Mutating a nanobody against an archaeal Alba-like protein

The starting design is a 119-residue nanobody that sits against a helix and the neighbouring strands of its target, an archaeal DNA/RNA-binding protein with an Alba-like domain. All structures and binding outcomes here are computational estimates, and none has been measured.

Target sequence: MQFTTQNAPEVMIKARGKFIARAVDVAEVASKRFLENNVEVKNLKIDSEEFENKEGKKVRVSTIEITLAKK

Starting design: QWQLVESGGGLVQAGGSLRLSCTASGFTSPMILTGWYRQTAGNEREWVAFIFYDGSANYADSVKGRFTISRDNAKNTVYLQMNSLKPEDTAVYYCATIAFVRGRADDYWGQGTPVTVSS

A model of the two together, with the target as the first chain:
């Protein structure tokens, strides 16, 4: 799970595979409880990635990018 | 059992500085998103600054340029360096974090540390 700051005040949470649920949990707690009057989920991007595993086979995993922005 | 331990509050003259600390223990994850809030008498609690695990930081307009939030992942600690303090910064400051306990994300709050800025 990865966090980045873009043009302030936006922050992006990136996750893939089994970590997508955790990214959604963090975004939900942040926007609804922790920073509820200050940030919102501005954008969701759902996609996938392909890479080769250690056996040389191509695998495909789901990805999510969640953008939190100041209201 | 989890704990957030706040320290560094106190009385300081205007123009002075304080460094608040928030140390976490008993969570099953690092502090993912950690922030400082403050509350003055008669007002709702306001957000001051927050920092993500990767060190990305954001600030309320009222404190930009004066306050710096940082983290030391090895010590599981988040700091708020408060410089050029004004009487308007007088408040109870709360550390709060998003973390996992047994696979569930939630927000966790400290008890607050008072800061008084005298003129």

Numbering runs sequentially along each chain, without an antibody scheme. The binder's L33, Y37, A96 and I98 surround target F34, while its D106 and D107 form salt bridges with target R33. Further along the helix, binder F100 rests against target R22 and V26. On the strands, F52 in the binder's CDR2 loop meets target F3 and V11. Every mutation below is in the binder.

1. The first round combines F52Y, D54R, A96V and D107W. F52 and, faintly, D54 touch target F3, while A96 and D107 in CDR3 meet target F34 and R33 respectively. Would these mutations help or hurt? Result: They are predicted to hurt. No reliable pose emerges, so the cause is unclear, and the starting design remains the current lead.

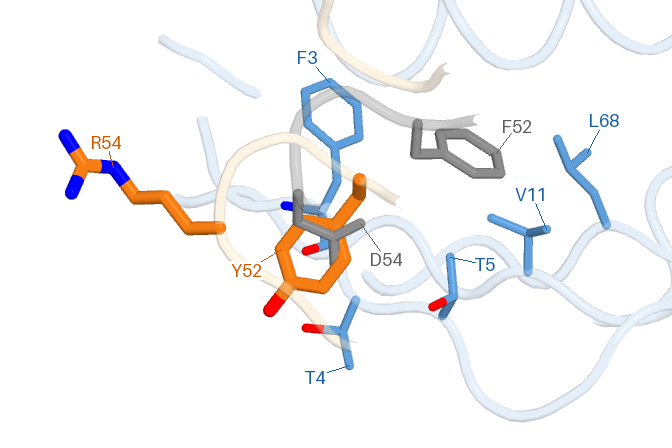
F52Y and D54R near target F3, T4 and V11, with old side chains gray, new ones orange and target residues blue. Each close-up shows one of several predicted models, with close polar atoms joined by dashes; only those that persist from model to model count as bonds in the text.

2. In CDR1, binder T34 grazes target F34, while D106 pairs with target R33. Would ordering T34K with D106P give a better binder? Result: No, a worse one is predicted. The model cannot place it with confidence. Proline cannot keep the salt bridge, but a lysine beside a hydrophobic cluster could also be responsible.

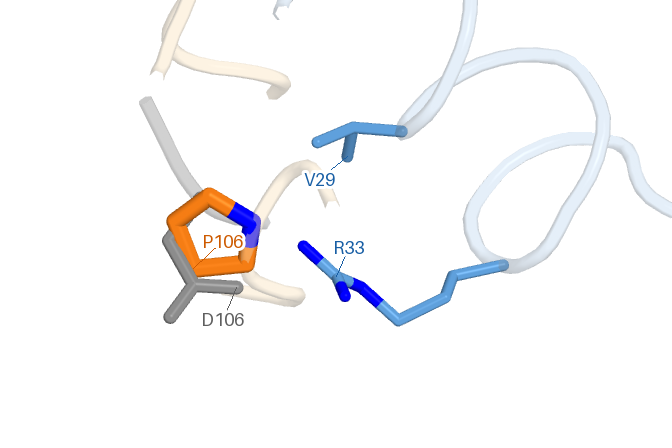
D106P near target V29 and R33, with the variant laid onto the earlier pose.

3. Binder D107 lies against target V29 and pairs with target R33. Would D107L raise or lower predicted binding? Result: Raise it, most likely, and this becomes the current lead. L107 nestles against target R33 and F34, and binder L33, F50 and D54 gain contacts too. With D106 available to balance the arginine, a hydrophobic side chain probably serves better than a second acid.

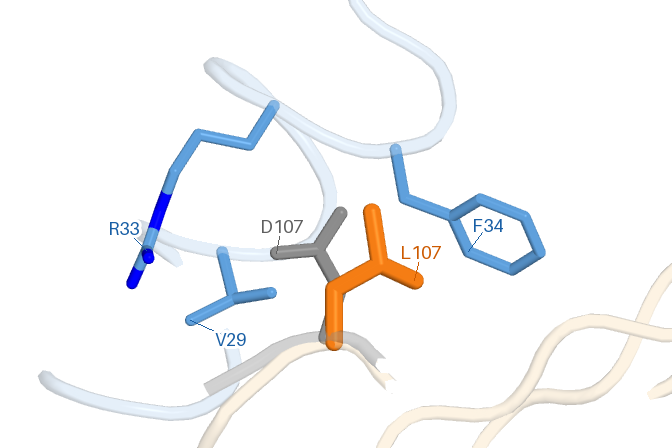
D107L beside target V29, R33 and F34.

4. Binder S56 skims target T5, E10 and V11, and L107 holds its new place on the helix. True or false: S56A with L107D would outperform the current lead? Result: False, it is expected to underperform. There is no dependable pose, though undoing the previous round is a plausible cause.

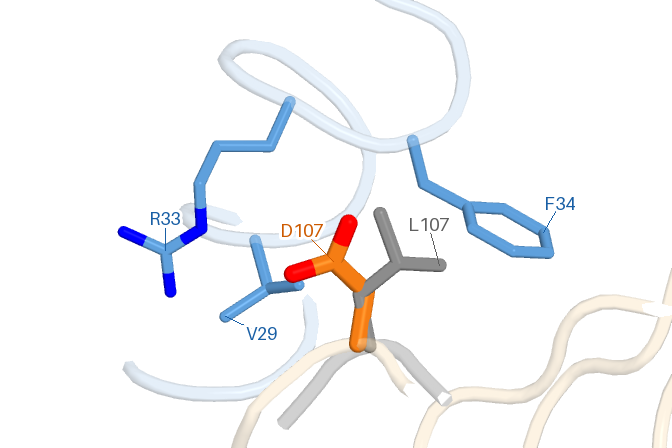
L107D beside target V29, R33 and F34.

5. This round brings I32E, F52Y, F100V and R104P. I32 touches target F3 and V26, F52 target V11 and L68, and F100 target M1, R22 and V26. R104 has no stable partner. Is this version a better binder? Result: Yes, by prediction, and all four carry forward. In a shifted pose, E32 forms a salt bridge with target R22, which V100 also touches. Y52 meets target V11 and I13, and P104 brushes target D25, now hydrogen-bonded to the backbone of binder A105. The new charge pair may contribute, but this round cannot separate the mutations.

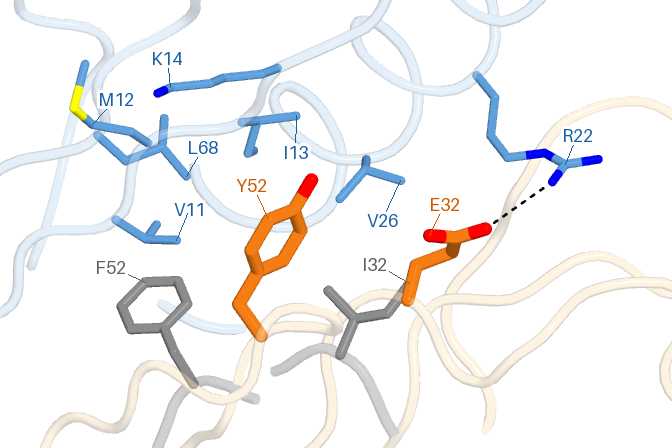
I32E and F52Y with target V11, I13, R22 and V26.

6. Binder Y53, in CDR2, makes no lasting contact with the target. Does Y53V improve affinity? Result: Yes, predicted affinity improves, and the valine stays. It has no stable contact either, but the binder moves and its Y52 hydrogen-bonds to the backbone of target K14. The benefit seems indirect, perhaps through how the loop settles.

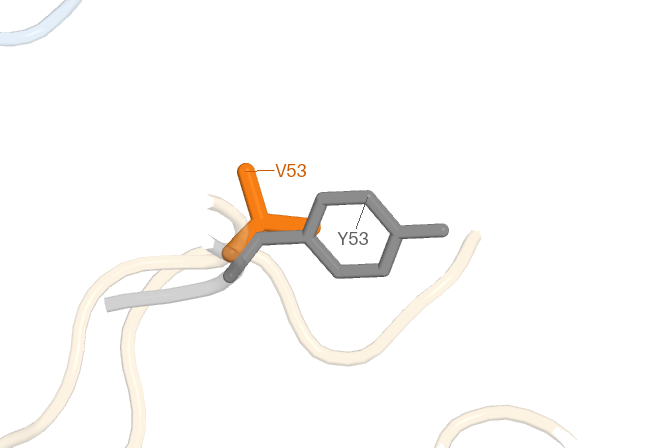
Y53V, with no target residue near enough to draw.

7. Binder S56 now has no consistent partner. Would S56V help or hurt the interaction? Result: Hurt, in the model, so the serine stays. V56 reaches target T5 and V11, but binder F50 loses target V11, and Y52 trades target I13 and the K14 hydrogen bond for target F3. In this setting, the new packing may cost its neighbours more than it adds.

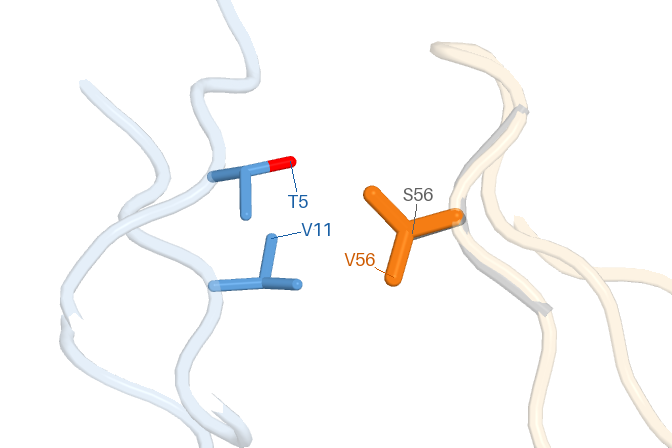
S56V near target T5 and V11, with the old binder laid onto the new pose.

8. Binder E32 touches target V26 and pairs with target R22. Would ordering E32I give a better binder? Result: No, the prediction is worse. I32 contacts target F3 and V26, but the salt bridge goes, the pose shifts and binder Y52 loses its backbone hydrogen bond to the target. Glutamate seems the better fit near this arginine, possibly also by influencing how the binder sits.

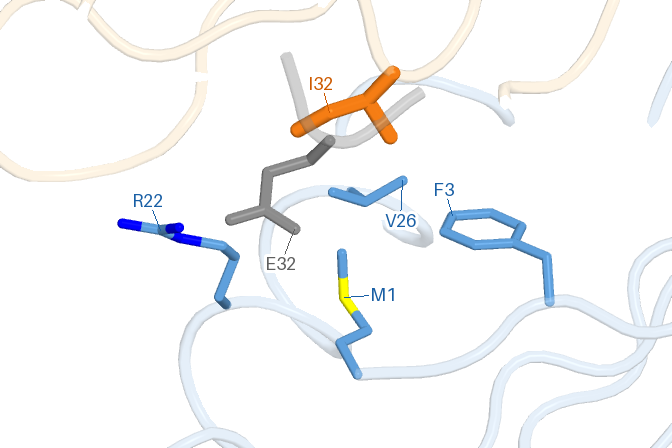
E32I among target M1, F3, R22 and V26.

9. Next come E32W, G35K, I98S and L107D. E32 pairs with target R22, G35 grazes target F34, I98 spans target V26, V29, A30 and F34, and L107 meets target R33 and F34. Would the set raise or lower predicted binding? Result: Lower it sharply. No trustworthy pose appears. Stripping two hydrophobic side chains from the helix contact while adding bulk nearby probably disrupts the core, though no single mutation can be blamed.

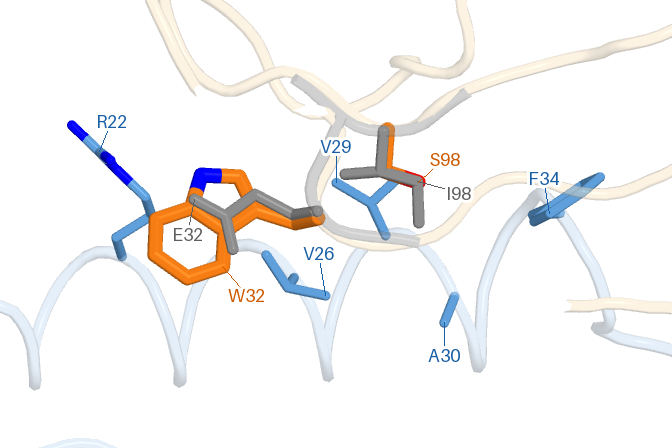
E32W and I98S near target R22, V26 and F34, with the variant laid onto the earlier pose.

10. Binder D54 only brushes target M12, and V100 leans on target R22. True or false: D54N with V100I would outperform the current lead? Result: True, as computed, and both are kept. The pose shifts, with N54 contacting target F3 and hydrogen-bonding to target T5, and I100 staying on target R22. Binder E32 gives up its salt bridge for target M1 and F3, so that pairing is evidently dispensable. A neutral amide may sit more easily than an acid beside target F3, though either mutation could drive the gain.

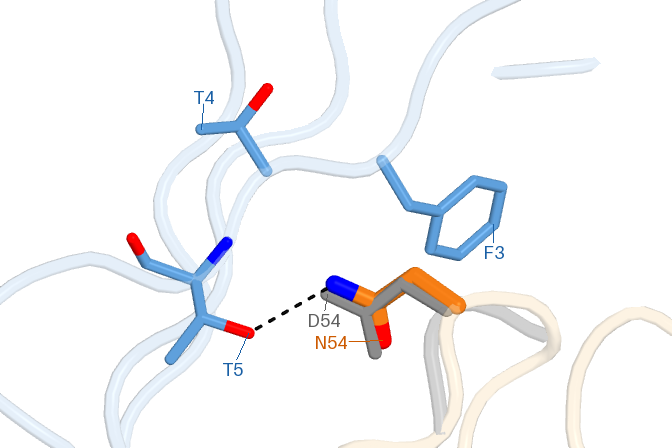
D54N near target F3, T4 and T5, with the old binder laid onto the new pose.

11. Binder I100 and L107 rest on target R22 and F34 respectively. Is a version with I100F and L107D the better binder? Result: No, it is predicted to be poorer. F100 spreads over target R22, D25 and V26, and D107 still touches target F34, but binder L33 loses target A30. As round 3 suggests, an acid beside that aromatic ring may be the liability.

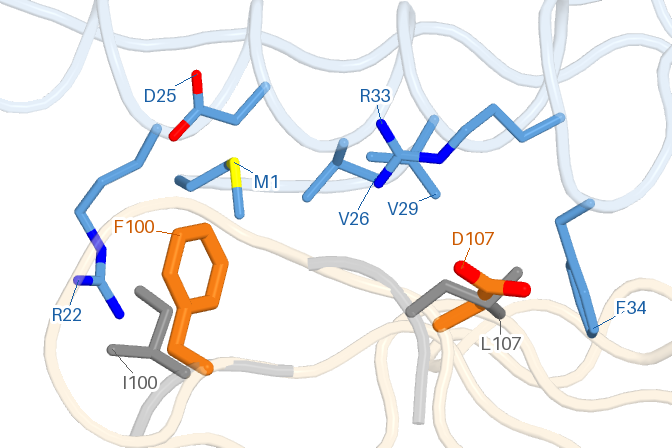
I100F and L107D with target R22, D25, V26 and F34.

12. Binder V53 and N54 now both touch target F3, and N54 hydrogen-bonds to target T5. Does V53H with N54Y improve affinity? Result: No, predicted affinity drops steeply. Neither new ring finds a steady partner, and binder E32 returns to target R22 as the pose moves. The larger side chains may not fit together against the strand.

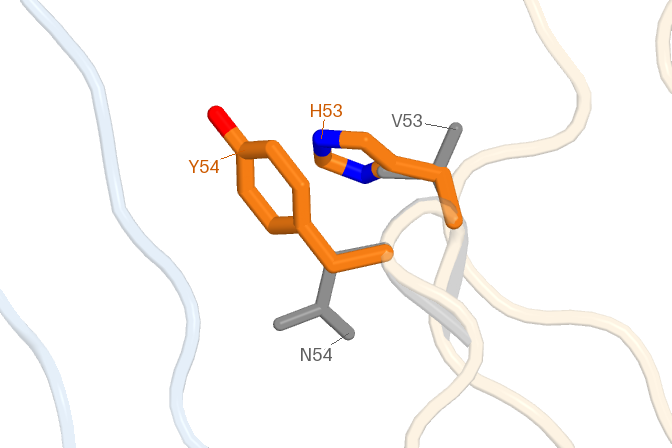
V53H and N54Y, with the old binder laid onto the new pose and no target residue close enough to show.

13. This round tries E32I, Y52F, I100F and L107E. E32 touches target M1, F3 and V26, Y52 target F3, V11 and L68, I100 target R22, and L107 target F34. Would they help or hurt? Result: Hurt, according to the model. F100 adds target V26 and E107 keeps target F34, but binder positions 32, 52 and 54 all lose target F3. That loss, or the charge at 107, could explain the decline.

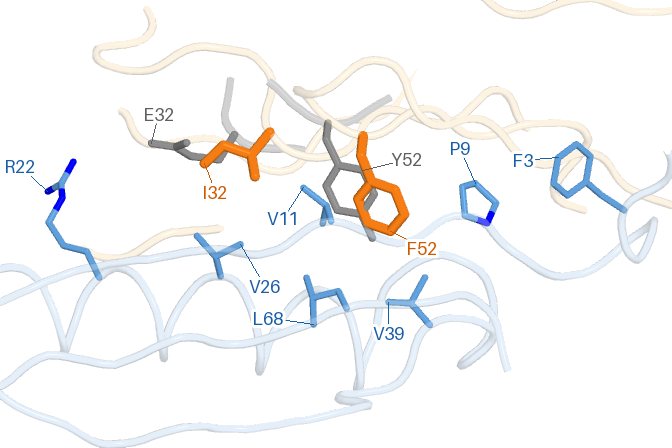
Y52F and E32I with target F3, V11, V26 and L68.

14. Binder S56 lightly touches target T5, P9 and V11, and N58 just reaches target P9 and K70. Would ordering S56V with N58S give a better binder? Result: Yes, a better one is predicted, and it becomes the current lead. V56 packs against all three of those neighbours, and S58 against target K70. That lysine loses a hydrogen bond to the backbone of binder Y59, but also its close approach to the like-charged binder K64. Valine alone hurts in round 7, so it may need the newer pose or the smaller neighbour, or S58 may supply the gain.

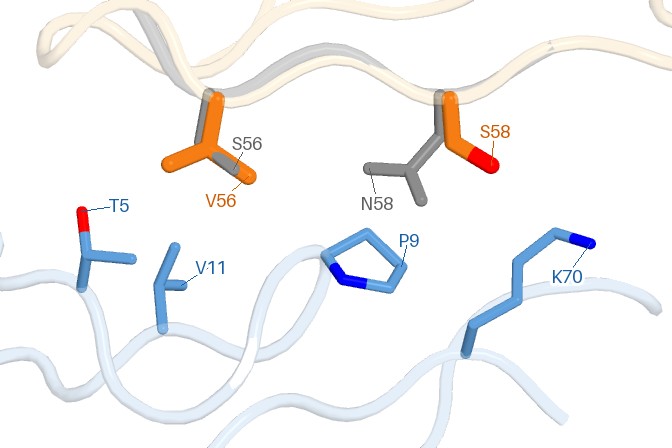
S56V and N58S with target T5, P9, V11 and K70.

15. Binder M31, in CDR1, has no regular contact, while Y52 lies against target F3, V11 and L68. Would M31R with Y52F raise or lower predicted binding? Result: Lower it, by a wide margin. R31 finds no partner, F52 keeps only target V11, and binder E32 loses target F3. The tyrosine hydroxyl may help position the ring, although the added charge could also matter.

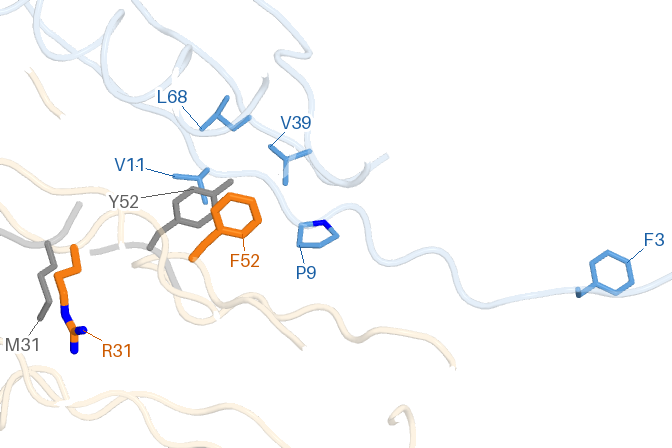
Y52F and M31R, shown with target F3, V11 and L68.

16. Binder Y52 and N54 both press against target F3. True or false: Y52R with N54D would outperform the current lead? Result: False, it is expected to do far worse. In a shifted pose, R52 hydrogen-bonds to the backbone of target M12 but sits near the positive target K14, and D54 loses contact. Lost aromatic packing and charge repulsion are likely contributors.

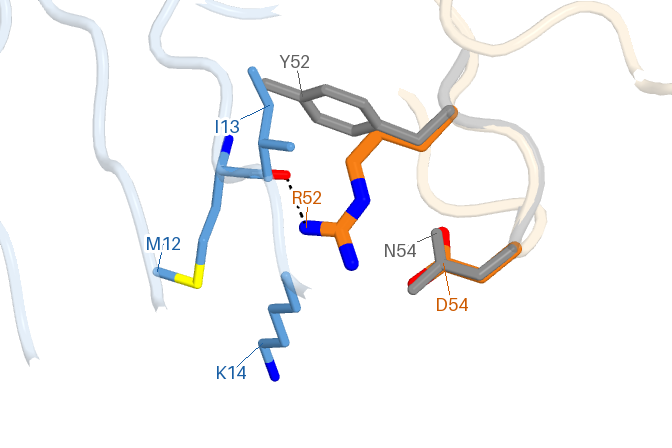
Y52R and N54D with target M12, I13 and K14, the old binder laid onto the new pose.

The best design overall comes from round 14 and carries I32E, F52Y, Y53V, D54N, S56V, N58S, F100V, R104P and D107L. It is predicted to bind far better than the start, with a confidently modelled interface.

Final design: QWQLVESGGGLVQAGGSLRLSCTASGFTSPMELTGWYRQTAGNEREWVAFIYVNGVASYADSVKGRFTISRDNAKNTVYLQMNSLKPEDTAVYYCATIAIVRGPADLYWGQGTPVTVSS

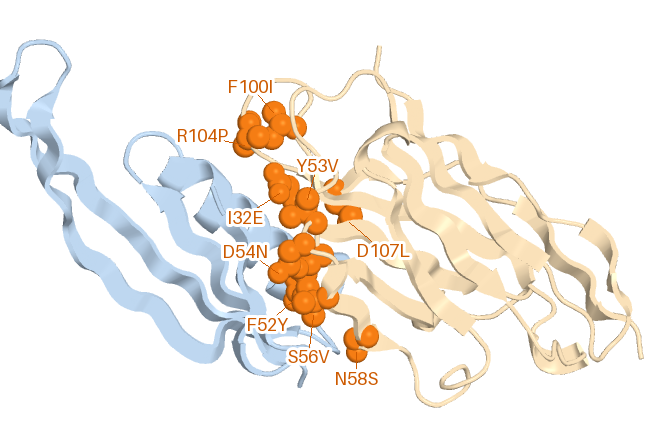
The final complex, with the target pale blue, the binder pale orange and side chains that differ from the start as orange spheres.

What does this target want? On the helix, the predictions favor a hydrophobic collar around target F34, built from binder L33, Y37, A96, I98, L107 and W109, with W47 and F50 covering target L35. Polar contacts complete it: binder D106 pairs with target R33, Y37 hydrogen-bonds to the backbone of target F34, and the A105 backbone to target D25. An aliphatic side chain at binder position 100 suffices against target R22.

On the strands, the predictions favor gathering around target F3 with glutamate at binder position 32, tyrosine at 52, valine at 53 and asparagine at 54. Valine at 56, paired with serine at 58, extends the contact to target P9 and K70. They disfavor an acid at 107 and isoleucine at 32. On the weaker evidence of combined mutations, they also argue against replacing Y52, putting rings at both 53 and 54, losing the acid at 106, or bringing polar and charged side chains into the collar.